Researcher: A phenylalanine on a strand that pairs with the binder marks this site on the target, an RpiB/LacA/LacB family sugar-phosphate isomerase.

The target sequence is: MVIILGADHGGYHLKEDLVKYFESQSIPFLDFSAPELDPKDDYPPIAFRVGEEVVKKNAKGILICGSGIGISIAANKVRGVRAAPLKSVTEVILARLHNDLNILCFNGLEFEKEAEEALLKGNYQNLLSLKPRKRTGHEVIPLVEAFLNTPFEGGRHQKRVSYIENYEKS

The starting minibinder, 78 residues long, is: MDEEDERFAEELAKVRIYFPPDAARFDFDPDDPEANARTPRERELAELFRMAADLFEGALGRRRFRRLFRAHIARYRR

Predicted structure:
Amino acid sequence: MVIILGADHGGYHLKEDLVKYFESQSIPFLDFSAPELDPKDDYPPIAFRVGEEVVKKNAKGILICGSGIGISIAANKVRGVRAAPLKSVTEVILARLHNDLNILCFNGLEFEKEAEEALLKGNYQNLLSLKPRKRTGHEVIPLVEAFLNTPFEGGRHQKRVSYIENYEKS
Amino acid sequence: MDEEDERFAEELAKVRIYFPPDAARFDFDPDDPEANARTPRERELAELFRMAADLFEGALGRRRFRRLFRAHIARYRR
């Protein structure tokens, strides 16, 4: 299985950790991210490009942005993509078994508890000034392994995936 | 370097492709990369070569692309 990667600036460092991991495991990949950290890049074109290649080649993709949410939303606009921002091995295994997830999305940044408390009080200004922590490859490698090693179960689950595919045709 | 060689270099710069070291030992058929693949690993490498070929074929004429792609991959066989 050849892996297709993409990240904006919010996910760049986590993507580079994954590149090192894939190189260490001799896992082939294509990386459509900016060649160097580009603080001004936008996640939607990256998501579209990766999504198109994943569908065209029937491959698996990994997409990373700051929250993982926006890049997942954009990827799902590509017909045939099934993308989700997932946080646990259990979620990844279920998404593979039941939903034929073909793009796994990650947040590249973790906000501190203080940022969460401020957001709950409606203080939305200057989140980046709260200096979120950059996630590391070690945090996500178990999820990546689950993604690559868990088959789609098929059967009754194929029917449900087909509903989504049919809706995309309309 | 002509216009098509320049376009190939430009397209190659837009994507990072990781060819594992054992890819250099796989003797793929550029017209049908899977023809010589016998193991699951060799089929994976053949898929990589097909994906790479598909990325660049549209930027160049068919014969020129195959020549340049073979030369590019040959660096990894050593």

How do they meet?

Modeller: That phenylalanine is target F29. Binder Y18 and R16 form backbone hydrogen bonds with target F29 and D31, respectively, while a binder helix covers target V2, P28, L30 and F32. All structures and binding effects here come from computation rather than measurement. Each candidate is compared with the template, the best design so far.

Researcher: What do the swaps A35S and L48F do?

Modeller: Binder A35 is in a loop with no steady target contact, and L48, on the covering helix, touches target V2 and P28. Predicted binding is improved, and both swaps enter the template. S35 makes no lasting contact, while F48 keeps leucine's partners and adds target F29 and L30. Binder E44, E47 and D54 lose some packing. The larger ring probably covers this nonpolar patch better, though the two swaps are not separated.

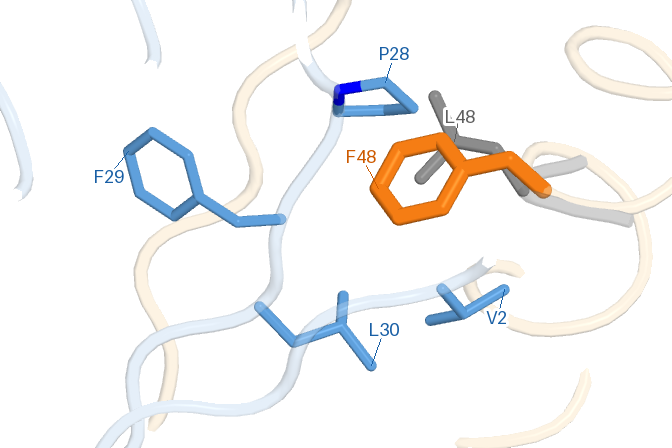
L48F is shown with target V2, P28, F29 and L30, with the old side chain gray, the new one orange and the target residues blue. Dashes in these pictures mark polar contacts in a single prediction; only those that persist from model to model count as bonds in the text.

Researcher: And V15L, P20F and F48L together?

Modeller: In the binder's loops, V15 touches target L30 and F32, and P20 touches target S26 and P28. F48 covers the nonpolar patch. This candidate comes out far behind in the prediction, with no reliable placement on the target. Removing the ring at 48 while enlarging two contact residues may spoil the fit.

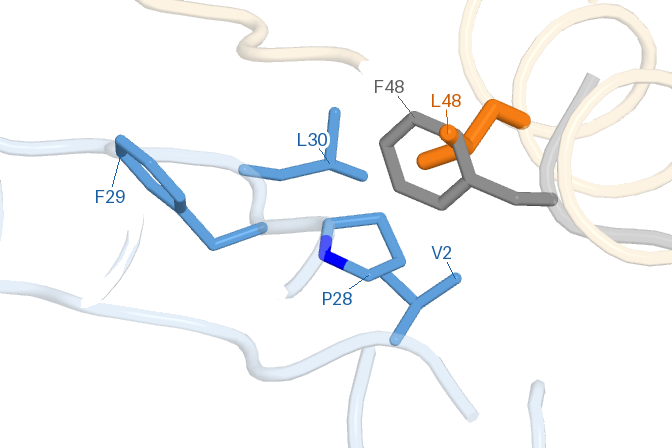
F48L is shown beside target V2, P28, F29 and L30.

Researcher: What about H72K alone?

Modeller: Binder H72 sits in the last helix, without a steady target partner. Predicted binding is essentially unchanged, so the template stays. K72 finds no partner either, which may be why it matters little, although binder E44 loses its hydrogen bond to the backbone of target M1.

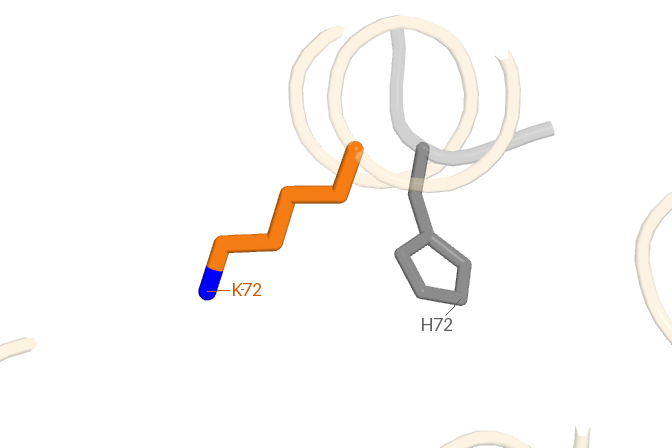
H72K is shown with no target residue near enough to draw.

Researcher: How does F48T fare?

Modeller: The binder's ring lies against target V2, P28, F29 and L30. With threonine, predicted affinity is much lower. T48 reaches only V2 and P28, and binder I17 loses its contact with target L30, among other shifts. A short, polar side chain probably cannot cover the surface that the ring buries.

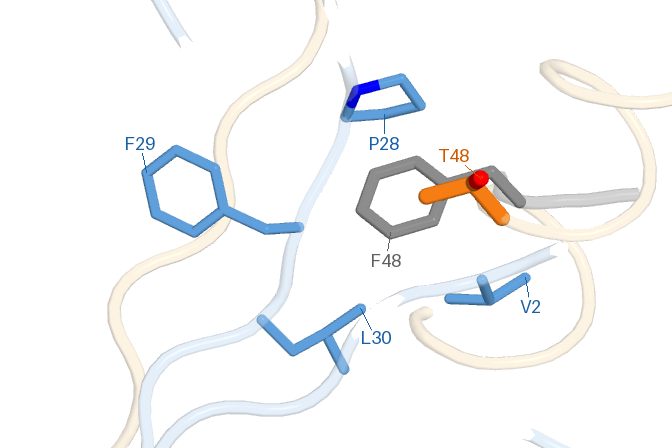
F48T is shown against target V2, P28, F29 and L30.

Researcher: What happens with A23F?

Modeller: Binder A23, in the second helix, has no regular contact with the target. The swap is predicted to be beneficial and joins the template. F23 has no such contact either, so the contacts do not explain the gain.

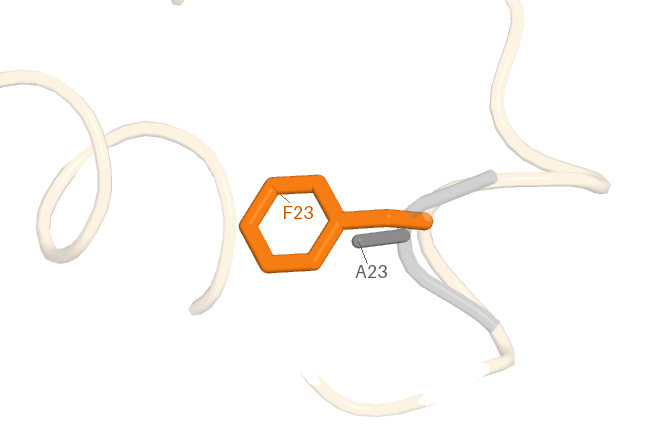
A23F appears without any target residue in drawing range.

Researcher: Suppose R16D, P21I and M51D are combined.

Modeller: On the binder's strand, R16 forms salt bridges with target E16 and D31 and rests against V19 and F29, near the like charge of K15. Binder P21, in the second helix, grazes target S26, and M51, on the covering helix, meets target V2 and K57. Predicted binding is sharply reduced, and no dependable arrangement emerges. Aspartate at 16 would face two acidic residues, and at 51 it would put charge beside a valine. Either could contribute.

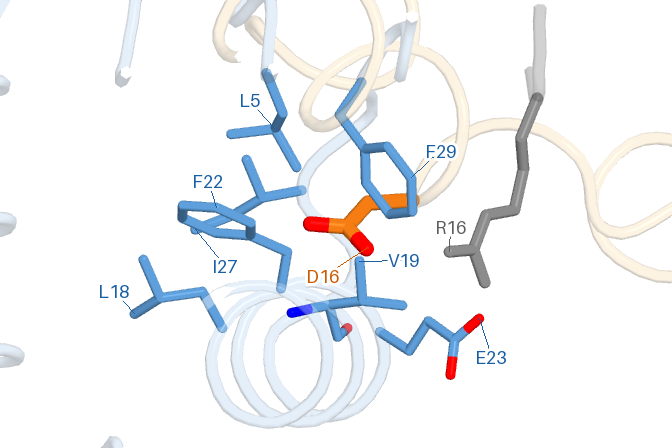
R16D is laid onto the earlier design's pose, with target residues including V19, F22, E23 and F29.

Researcher: What of K14E with R16M?

Modeller: Binder K14, in the first helix, only brushes target D31 and F32, while R16 pairs with target E16 and D31. The candidate is far inferior by the score, and its position on the target is uncertain. Methionine cannot form salt bridges, and glutamate adds negative charge near D31, so a poorer charge match is a plausible cause.

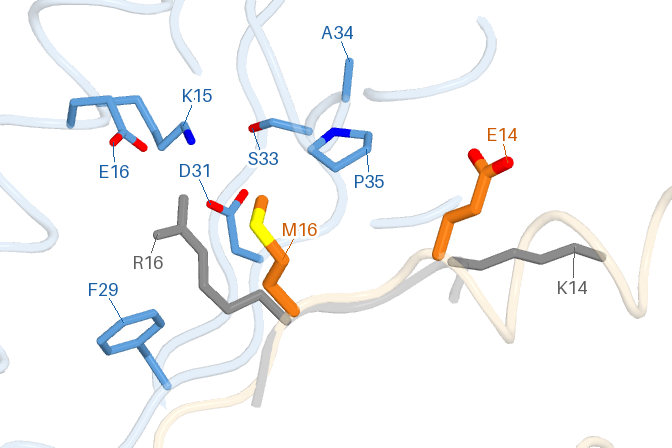
R16M and K14E are shown with target residues including K15, E16, F29 and D31.

Researcher: And E44S with F48L?

Modeller: Both are on the covering helix, where E44 now lightly touches target M1 and P28, and F48 spans the nonpolar patch. The pair is predicted to be strongly deleterious. S44 hydrogen bonds to the backbone of target M1, and binder D54 gains a salt bridge with target K57, but L48 misses target F29 and L30. The polar gains apparently cannot replace the ring's packing, though E44S may share the blame.

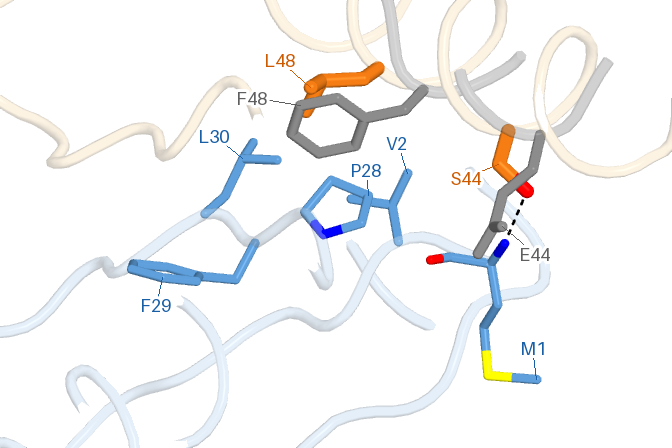
F48L and E44S are shown with target M1, V2, P28, F29 and L30.

Researcher: What do V15I and E47K give?

Modeller: Binder V15 rests on target L30 and F32, and E47, on the covering helix, scarcely reaches target M1. Predicted affinity is far lower. I15 keeps F32 but loses L30, and K47 holds no steady contact. Position 15 may have little room for a larger side chain, but the charge reversal could also matter.

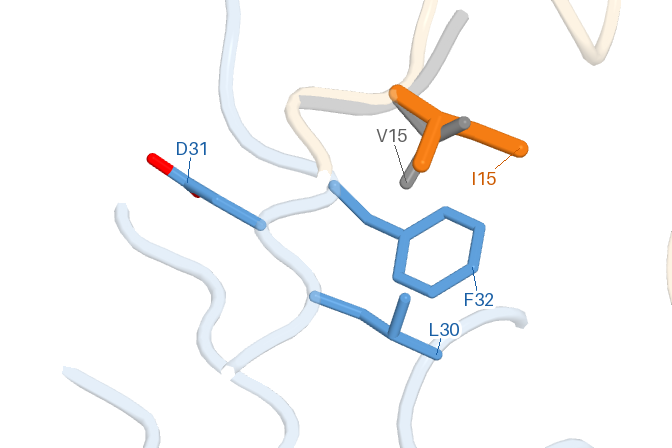
V15I is shown beside target L30, D31 and F32.

Researcher: How about P30F?

Modeller: Binder P30 lies in a loop and has no stable target contact. This candidate comes out behind in the prediction. F30 has none either, so the contacts offer no explanation. Proline may help hold the loop's shape.

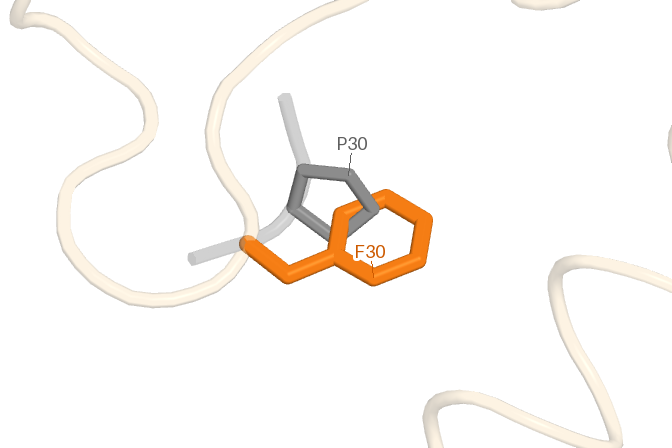
P30F is shown with no target residue close enough to include.

Researcher: What follows from R16Y and M51Q?

Modeller: Binder R16 supplies the salt bridges to target E16 and D31, and M51 lies against target V2 and K57. Predicted binding is greatly reduced, with no trustworthy docking. Tyrosine, like aspartate and methionine, lacks the positive charge that seems to suit position 16, and glutamine makes 51 more polar. Their effects cannot be told apart.

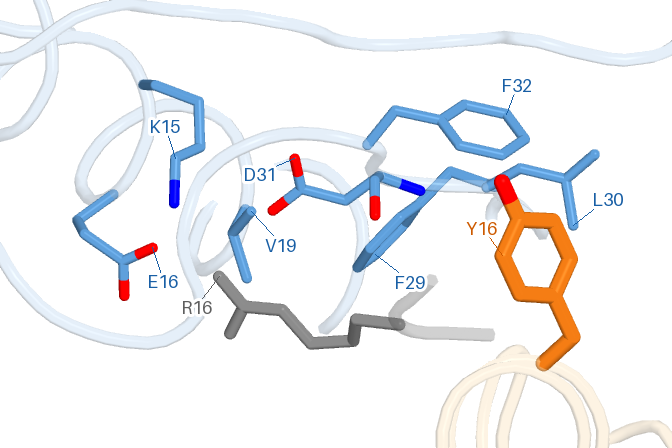
R16Y is laid onto the earlier design's pose, with target residues including K15, E16, V19, F29 and D31.

Researcher: And L60V, R67E and L68Y?

Modeller: All three sit in the binder's last helix, and none steadily touches the target. The candidate is superior by the score and becomes the template. The new residues make no lasting target contacts either, so the gain is unexplained and belongs to the group.

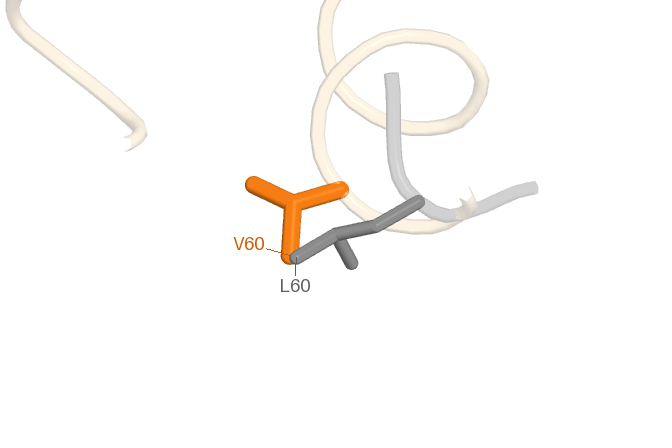
L60V is shown without a target residue near enough to draw.

Researcher: What about V15D, R41H and L55Y?

Modeller: Binder V15 and L55 both lean on target L30 and F32. R41, on the covering helix with L55, hydrogen bonds to the backbone of target S26. The combination is predicted to be highly deleterious, and the binder cannot be placed with confidence. Charge at 15 and bulk at 55 may disturb their shared nonpolar contact, while histidine may be too short to reach S26.

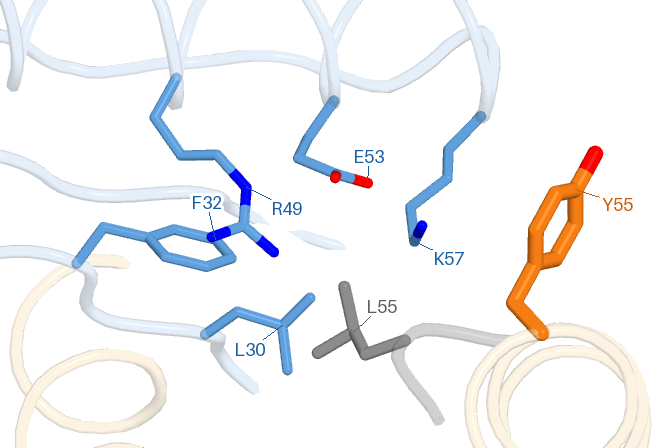
L55Y is laid onto the earlier design's pose, with target L30, F32, R49, E53 and K57.

Researcher: What does F48Q do?

Modeller: Binder F48 still covers target V2, P28, F29 and L30. Predicted affinity is lower with glutamine. Q48 retains only V2 and P28, as leucine and threonine do. Since nonpolar leucine also misses F29 and L30, the ring's size and shape probably matter beyond its hydrophobicity.

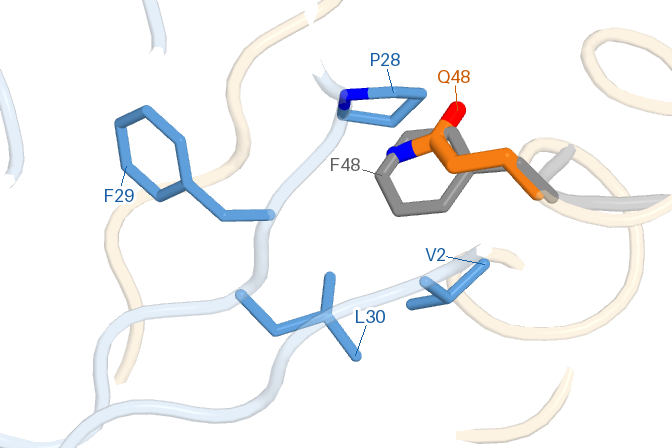
F48Q is shown with target V2, P28, F29 and L30.

Researcher: And I17M, Y18F and P20G?

Modeller: On the binder's strand, I17 touches target L30. Y18 lies against target E23, S26, I27 and F29 and hydrogen bonds to the backbones of E23 and F29. Binder P20 meets target S26 and P28. This candidate comes out far behind in the prediction, without a convincing bound arrangement. Phenylalanine lacks the hydroxyl for the E23 bond, glycine may loosen the loop, and methionine may support the strand less well, but no swap is isolated.

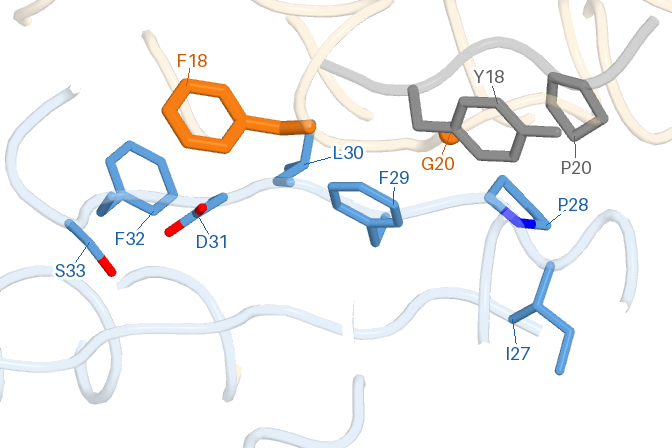
Y18F and P20G are laid onto the earlier design's pose, with target I27 through S33.

Researcher: Which design is best overall?

Modeller: The template carrying A23F, A35S, L48F, L60V, R67E and L68Y. Its predicted binding is greatly improved over the start, and its interface is modelled with confidence.

Its sequence is: MDEEDERFAEELAKVRIYFPPDFARFDFDPDDPESNARTPRERELAEFFRMAADLFEGAVGRRRFREYFRAHIARYRR

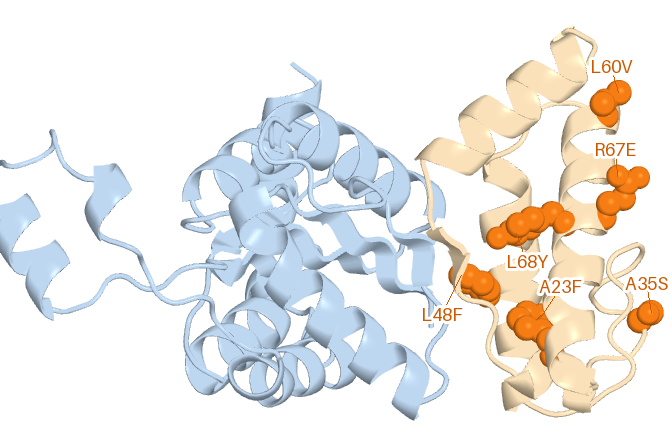
The whole final complex is shown with the target pale blue, the binder pale orange and the side chains that differ from the start as orange spheres.

Researcher: What does this target want from a binder?

Modeller: The predictions favor a strand paired with target F29 and D31, beside a helix with an aromatic ring at 48 over target V2, P28, F29 and L30. That ring has the clearest support, because single swaps test it.

On the weaker evidence of combined swaps, they favor positive R16 facing target E16 and D31, and Y18 with its hydroxyl toward target E23. They also favor keeping the binder's nonpolar V15, I17 and L55 around target L30, compact P20 by target P28, and M51 against target V2. Binder R41 and E44 add hydrogen bonds to the target backbone. The predictions argue against smaller or polar residues at 48, losing the positive charge at 16, adding charge or bulk to the other nonpolar contacts, and putting phenylalanine in place of the binder's loop proline at 30.